The target is a DUF6894 domain-containing protein from Alphaproteobacteria.

Target sequence: MAQYFLHVHNGTGFTRDEEGQDFADLTAARIGAIDGIRSILSEEVRSGALDLAGQVEVTDAAGHIALTLPFEEAVEIHRRSTTIEESL

Starting nanobody sequence: QLQLVESGGGLVQAGGSLRLSCTASGSVHEMGWFRQGPGKEREFVAYIYVRTGKTYYADSVKGRFTISRDNAKNTLYLQMNSLKSEDTAVYYCAAYASPDDAERVWGKGTRVTVSS

Co-folded model of the target and the binder:
């Protein structure tokens, strides 16, 4: 078990995780970060927005970075590009 | 199953340079380098996301180490410059095959010794 802190940077600013959580290991913390990002993005989509510029910064209790996970790496975005743009 | 093979470790004098390599046997989403010094816990060194090329570094190595990747060869590199005795460790390559992968894959490690 290890304590990790999942800090969020997004379009609404910085949200510090002051409490932290106990995880089995860094992999478990990573899964928690992925789930948190997907939750944030799903709420934004309900409001008609999607901002992938954010990230989660995972630190240990001493404040050392253990992992940084950008929002865009927690999801796959699929776009169909089949239309030739009309030029003027 | 994904396998990772490191190489490039060795003995080097302080102030010197060394380049580590890690070849992956299959698809990877993200890769990184971790290290474990004598009597210490394994610590994060550098990380790269394959799709976007975004990179991240521990504060202790910023400006001295560069992580990079050759996508055609499925190979991760760590260029280590201005080496210090504190960089002496076994360096491990690690990866996840996908964003949802619950299991990190580790290589066997390659030893780096920095002598004064």
């Amino acid at each position: 078990m290890a304590q990790y802190f999942l800090h969020v940077h997004n379009g609404t600013g910085f949200t510090r995780d002051e409490e932290g959580q106990d995880f089995a290991d860094l992999t478990a913390a990573r899964i928690g970060a992925i789930d948190g990002i997907r939750s944030i993005l799903s709420e934004e989509v309900r409001s008609g927005a999607l901002d992938l510029a954010g990230q989660v910064e995972v630190t240990d209790a001493a404040g050392h970075i253990a992992l940084t996970l950008p929002f865009e790496e927690a999801v796959e975005i699929h776009r169909r590009s089949t239309t030739i743009e009309e030029s003027l | 199953q994904l396998q990772l093979v490191e190489s490039g470790g060795g003995l080097v004098q302080a102030g010197g340079s060394l380049r580590l390599s890690c070849t992956a046997s299959g698809s990877v989403h993200e890769m990184g380098w971790f290290r474990q010094g004598p009597g210490k816990e394994r610590e994060f060194v550098a990380y790269i996301y394959v799709r976007t090329g975004k990179t991240y570094y521990a504060d202790s190595v910023k400006g001295r180490f560069t992580i990079s990747r050759d996508n055609a060869k499925n190979t991760l590199y760590l260029q280590m410059n201005s080496l210090k005795s504190e960089d002496t460790a076994v360096y491990y390559c690690a990866a996840y095959a996908s964003p949802d992968d619950a299991e990190r894959v580790w290589g066997k490690g390659t030893r780096v010794t920095v002598s004064s």

All structures and binding effects described here are computed predictions rather than measurements.

## Candidate 1

Q: Rank the binder mutation D101Q against the starting design: which is predicted to bind more strongly?

A: Neither; they look equivalent. Binder D101 hydrogen-bonds through its backbone to target R30. The glutamine variant has no reliable modelled pose, so contacts cannot explain the tie. The starting sequence remains the working design.

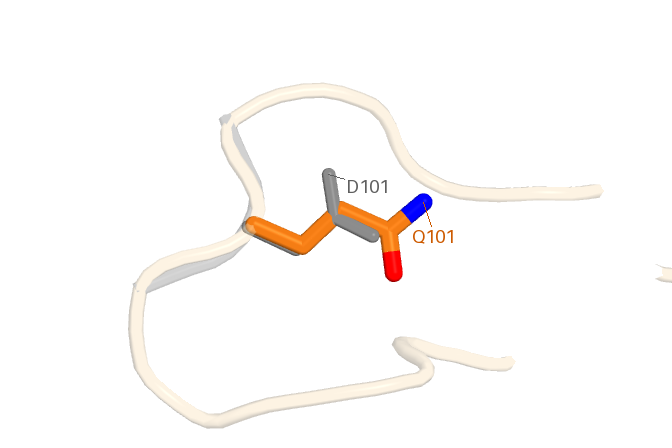
D101Q, with the old side chain gray and the new one orange; target residues, blue in close-ups, are too distant to appear here. Only one of the repeated predictions is pictured each time, with dashes for its possible hydrogen bonds; only those that persist from model to model count as bonds in the text.

## Candidate 2

Q: Does Y49V+P99Y improve predicted binding?

A: No, it makes it worse. Binder Y49 hydrogen-bonds to the backbone of target T68 and lies against L69, P70 and E73, while the backbone of binder P99 bonds to target R30. The variant cannot be placed confidently. Valine lacks tyrosine's reach and hydroxyl, and tyrosine may crowd position 99, so either mutation could be responsible.

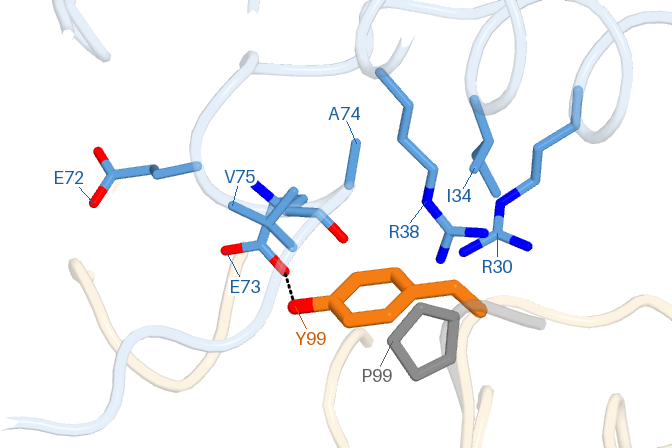
P99Y, with target residues including R30, I34, R38 and A74.

## Candidate 3

Q: Is D101A a help, a hindrance, or neither for predicted binding?

A: A help. The backbone hydrogen bond from binder D101 to target R30 gives way to glancing contact with target T27, R30 and I31. These contacts do not explain the gain, though a small side chain may simply fit more easily. D101A enters the working design.

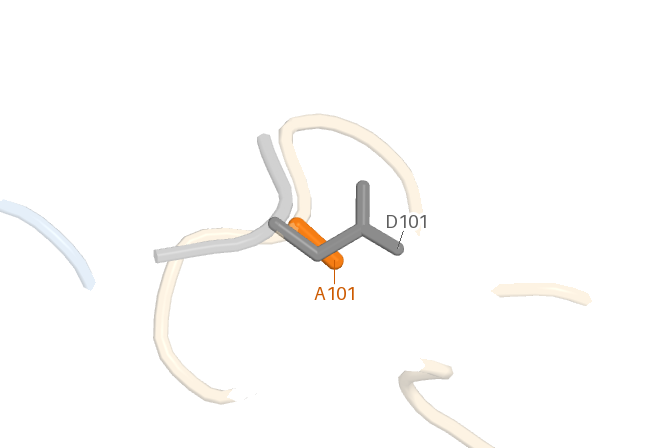
D101A, with no target residue near enough to be drawn.

## Candidate 4

Q: Is A101Y predicted to be affinity-enhancing, affinity-reducing, or neutral?

A: Affinity-reducing, by a large predicted margin. Alanine only brushes target T27, R30 and I31, and the tyrosine variant has no dependable pose. With aspartate and glutamine falling between the two, the likely lesson is that binder position 101 has little room. A101 stays.

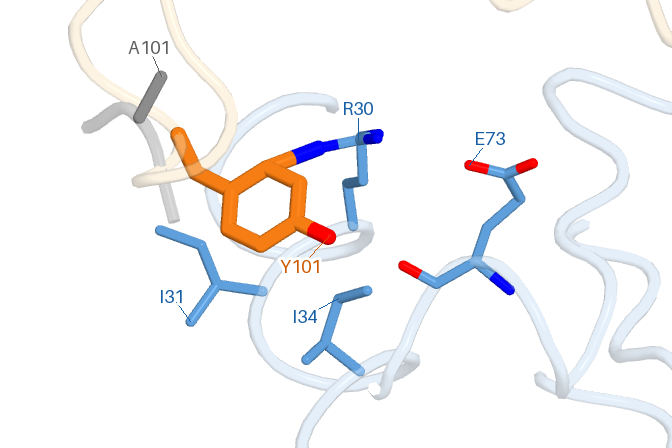
A101Y beside target R30, I31, I34 and E73.

## Candidate 5

Q: Is modelled complex formation favoured or disfavoured by T52N?

A: Disfavoured. Binder T52 rests against target E72 and E73, both in a helix, and hydrogen-bonds to E73. Asparagine's amide may not reproduce the hydroxyl's geometry, but the variant's placement is too uncertain to confirm this.

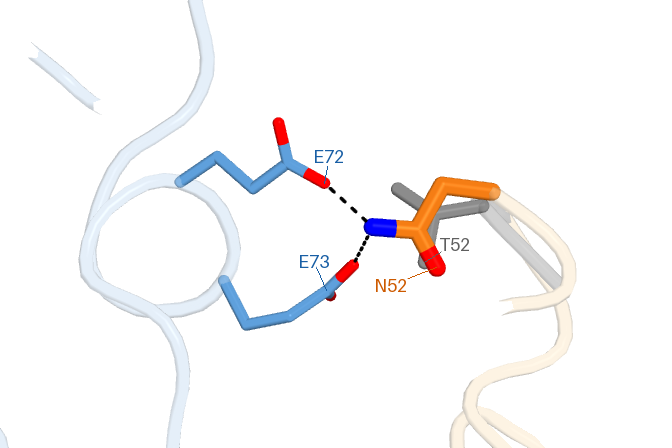
T52N beside target E72 and E73.

## Candidate 6

Q: Rank T52K against the working design: which is expected to bind more strongly?

A: Neither; they come out about level. Lysine trades threonine's packing and hydrogen bond for a salt bridge with target E72, and binder R51 gains a hydrogen bond to the backbone of target V75. The gains and losses seem to cancel, and T52 stays.

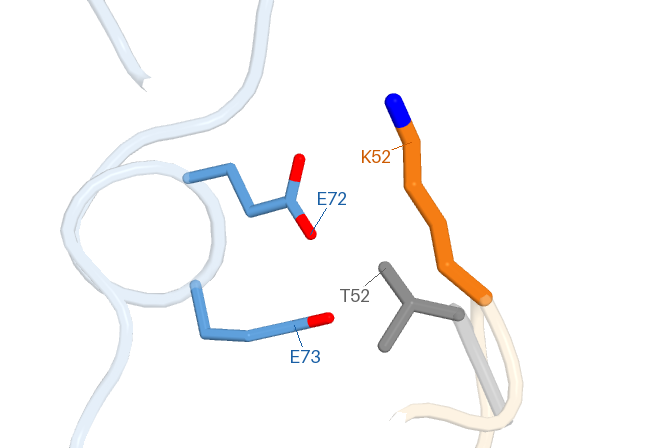
T52K beside target E72 and E73.

## Candidate 7

Q: Does Y56Q+A102Y improve computed binding?

A: No, it weakens it. Binder Y56 lies against target strand residues T68 and P70, whereas binder A102 only grazes target T27. No trustworthy pose emerges for the variant. Losing the ring at 56 or adding bulk at 102 could each be the cause.

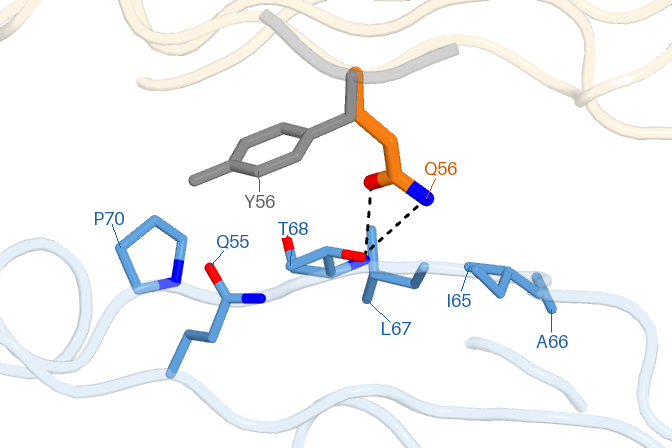
Y56Q, with target residues including Q55, T68 and P70.

## Candidate 8

Q: What is the verdict on Y47I+S98Y: a help, a hindrance, or neither for predicted binding?

A: A major hindrance. Binder Y47 sits against target L67, and the backbone of binder S98 hydrogen-bonds to target R30. Isoleucine may cover the leucine less well, or tyrosine may displace the loop around 98. The variant's arrangement is uncertain, and the two effects cannot be separated.

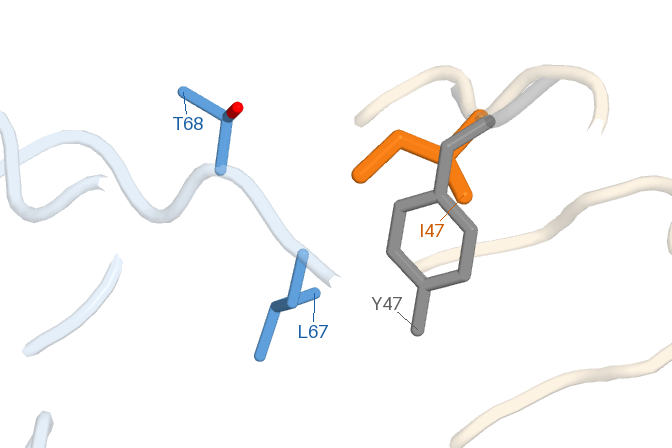
Y47I beside target L67 and T68.

## Candidate 9

Q: How is P99V classified in the predictions: affinity-enhancing, affinity-reducing, or neutral?

A: It is predicted to be strongly affinity-enhancing. Valine keeps the backbone hydrogen bond to target R30 and adds packing against target A74, while binder H29 picks up a hydrogen bond to the backbone of target E73. A branched nonpolar side chain suits alanine's methyl group, and removing proline's constraint may also let the loop settle. P99V joins D101A in the working design.

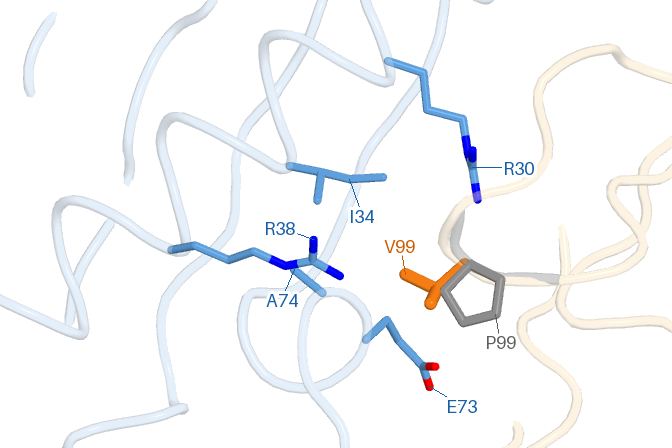
P99V among target R30, I34, R38, E73 and A74.

## Candidate 10

Q: Is predicted complex formation favoured or disfavoured by T52S+R104Q?

A: Favoured. Serine gives up threonine's packing on target E72 and E73 but hydrogen-bonds to E73 through both backbone and side chain. Binder R51 gains packing on target E73 and a bond to the backbone of V75, and binder F44 gains contact with target A66. Binder Q104, like the arginine before it, only skims target L26 and T27.

The contacts point toward position 52, but neither mutation is tested alone. Both enter the working design.

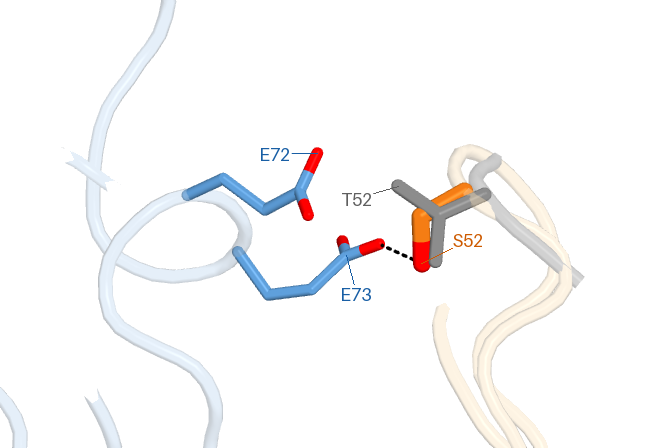
T52S beside target E72 and E73.

## Candidate 11

Q: Which is predicted to bind more strongly, Y56F or the working design?

A: Neither; they appear comparable. Phenylalanine covers target T68 and P70 as tyrosine does, suggesting that the ring matters here and the hydroxyl adds little. Binder Y56 is retained.

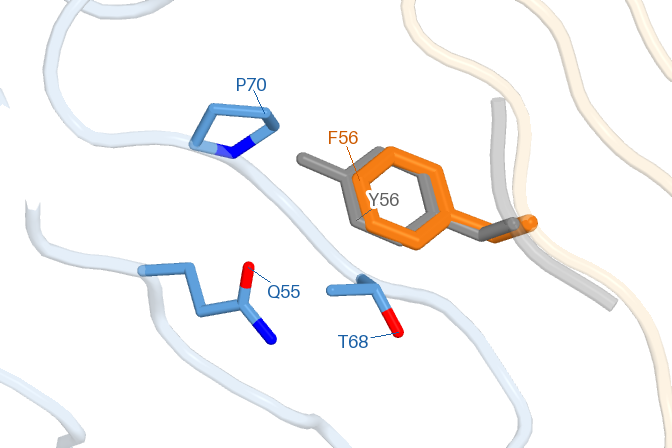
Y56F beside target Q55, T68 and P70.

## Candidate 12

Q: Does Y49K+E103Y improve modelled binding?

A: No, it makes it far worse. Binder Y49 spans target T68, L69, P70 and E73 and bonds to the T68 backbone, while binder E103 has only marginal contact with target T27. The variant lacks a convincing pose. Losing the broad aromatic surface at 49 is a plausible cause, although E103Y may contribute.

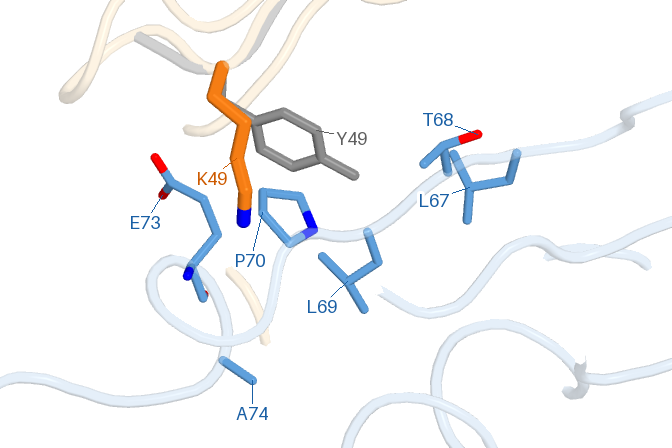
Y49K laid onto the earlier design's pose, with target residues including T68, L69, P70 and E73.

## Candidate 13

Q: Would S98T be expected to help binding, hinder it, or neither?

A: Neither, really. Both residues hydrogen-bond to target R30 through their backbone, which probably explains why an extra methyl group matters little. Binder S98 stays.

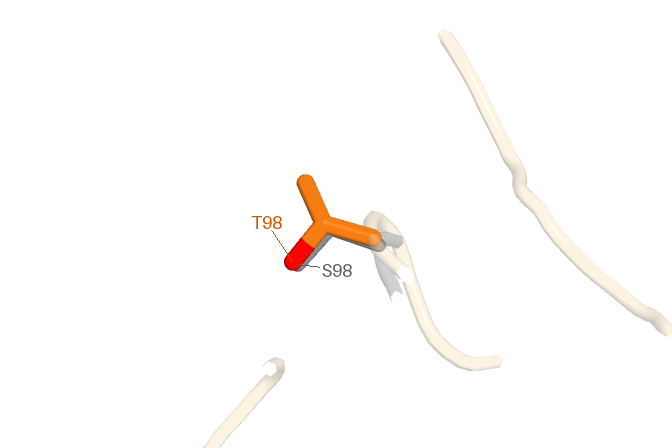
S98T, with no target residue close enough to show.

## Candidate 14

Q: Is S52T+V99P computed to be affinity-enhancing, affinity-reducing, or neutral?

A: Computed affinity drops sharply. These reversions remove the bond from binder residue 52's backbone to target E73 and the packing of binder residue 99 on target A74. Binder R51 also loses its packing on target E73 and its bond to V75. The result agrees with the gain from P99V alone, though the share due to S52T is unknown. S52 and V99 stay.

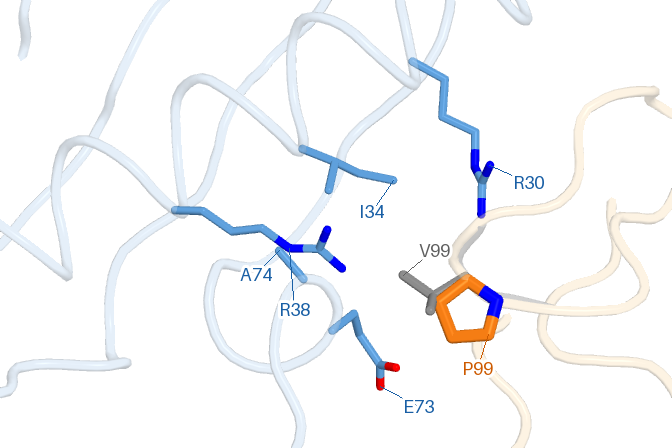
V99P among target R30, I34, R38, E73 and A74.

## Candidate 15

Q: Do the predictions for R51M+D100Q favour or disfavour complex formation?

A: They strongly disfavour it. Binder R51 forms a salt bridge with target E73 and bonds to the backbones of E72 and V75, while binder D100 pairs with target R38. Methionine and glutamine are uncharged and make only faint contact with target E73 and R38, respectively. The lost polar interactions probably explain the decline, but it cannot be assigned to either site.

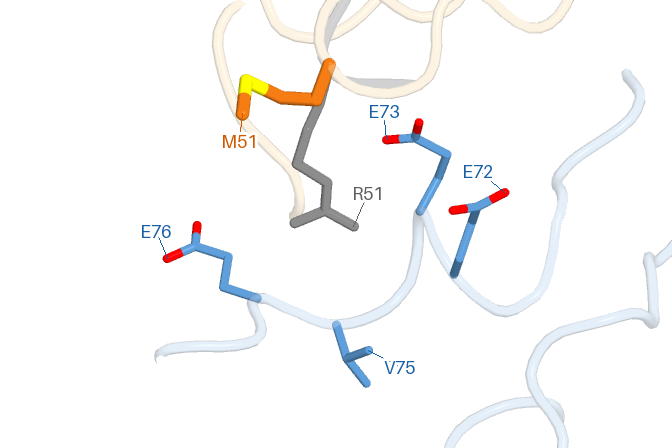
R51M beside target E72, E73, V75 and E76.

## Candidate 16

Q: Rank V99D against the working design: which has the stronger predicted binding?

A: The working design, by far. Aspartate keeps the backbone bond to target R30 and forms a salt bridge with target R38, but the packing on target A74 disappears and binder D100 loses its own bridge to R38. The new charge apparently takes over its neighbour's partner while sacrificing a nonpolar contact.

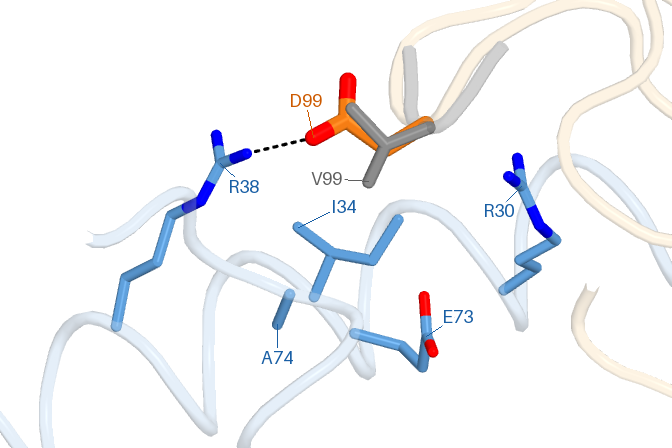
V99D among target R30, I34, R38, E73 and A74.

## Candidate 17

Q: Does Y49R improve predicted binding?

A: No, it makes it much worse, and the variant has no reliable pose. This mutation isolates binder position 49. Although target E73 offers an opposite charge nearby, flexible arginine seems unable to replace tyrosine's fit across target T68, L69, P70 and E73 and its bond to the T68 backbone. Y49 stays.

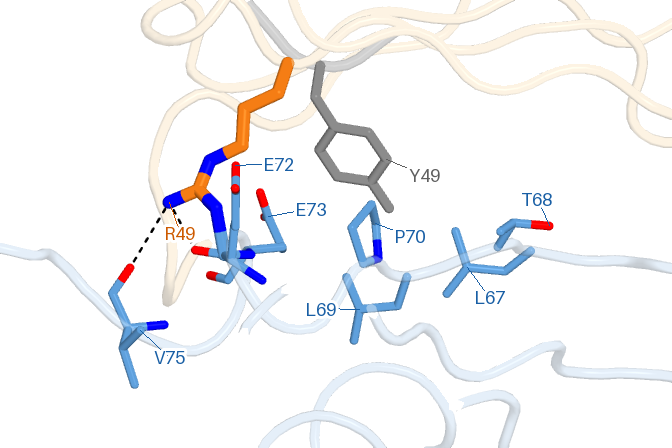
Y49R, with target residues including T68, L69, P70 and E73.

## The final design

The best design carries T52S+P99V+D101A+R104Q. It is predicted to bind far better than the starting nanobody, and its interface is modelled with confidence.

Final sequence: QLQLVESGGGLVQAGGSLRLSCTASGSVHEMGWFRQGPGKEREFVAYIYVRSGKTYYADSVKGRFTISRDNAKNTLYLQMNSLKSEDTAVYYCAAYASVDAAEQVWGKGTRVTVSS

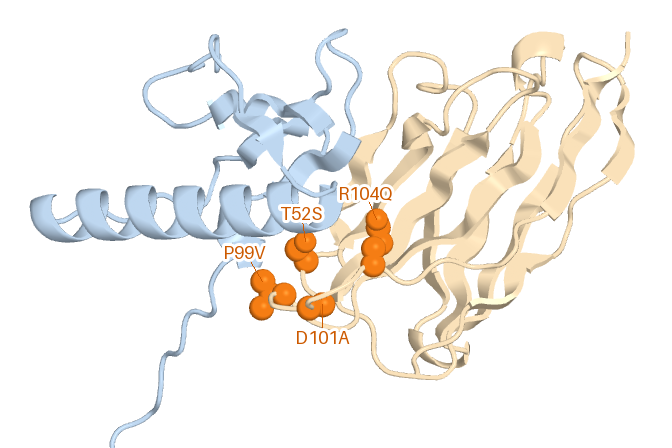
The whole final complex, with the target pale blue, the binder pale orange and the side chains that differ from the start as orange spheres.

## What this target wants from a binder

Along the target strand from A66 to P70, the predictions favour aromatic side chains, supplied by binder F44, Y47, Y49 and Y56. The evidence is clearest for Y49, since every candidate that replaces it fares worse. Phenylalanine serves about as well as tyrosine at 56.

At acidic target E72 and E73, they favour positive charges and hydrogen-bonding groups: binder R51, K54, H29 and S52, although serine's benefit is seen only alongside R104Q. Target R30 and R38 pair with acidic binder E30 and D100, respectively. Binder Y96 contacts target T27 and R30, and the binder backbone at 98 and 99 also holds R30. In that binder loop, the predictions favour serine or threonine at 98, nonpolar valine at 99 against target A74, and small alanine at 101.

They argue against proline or aspartate at binder position 99, tyrosine at 101, asparagine at 52, arginine at 49, and removing the charges at 51 and 100 together. A new salt bridge alone does not ensure better predicted binding, so it should be weighed against the contacts it displaces.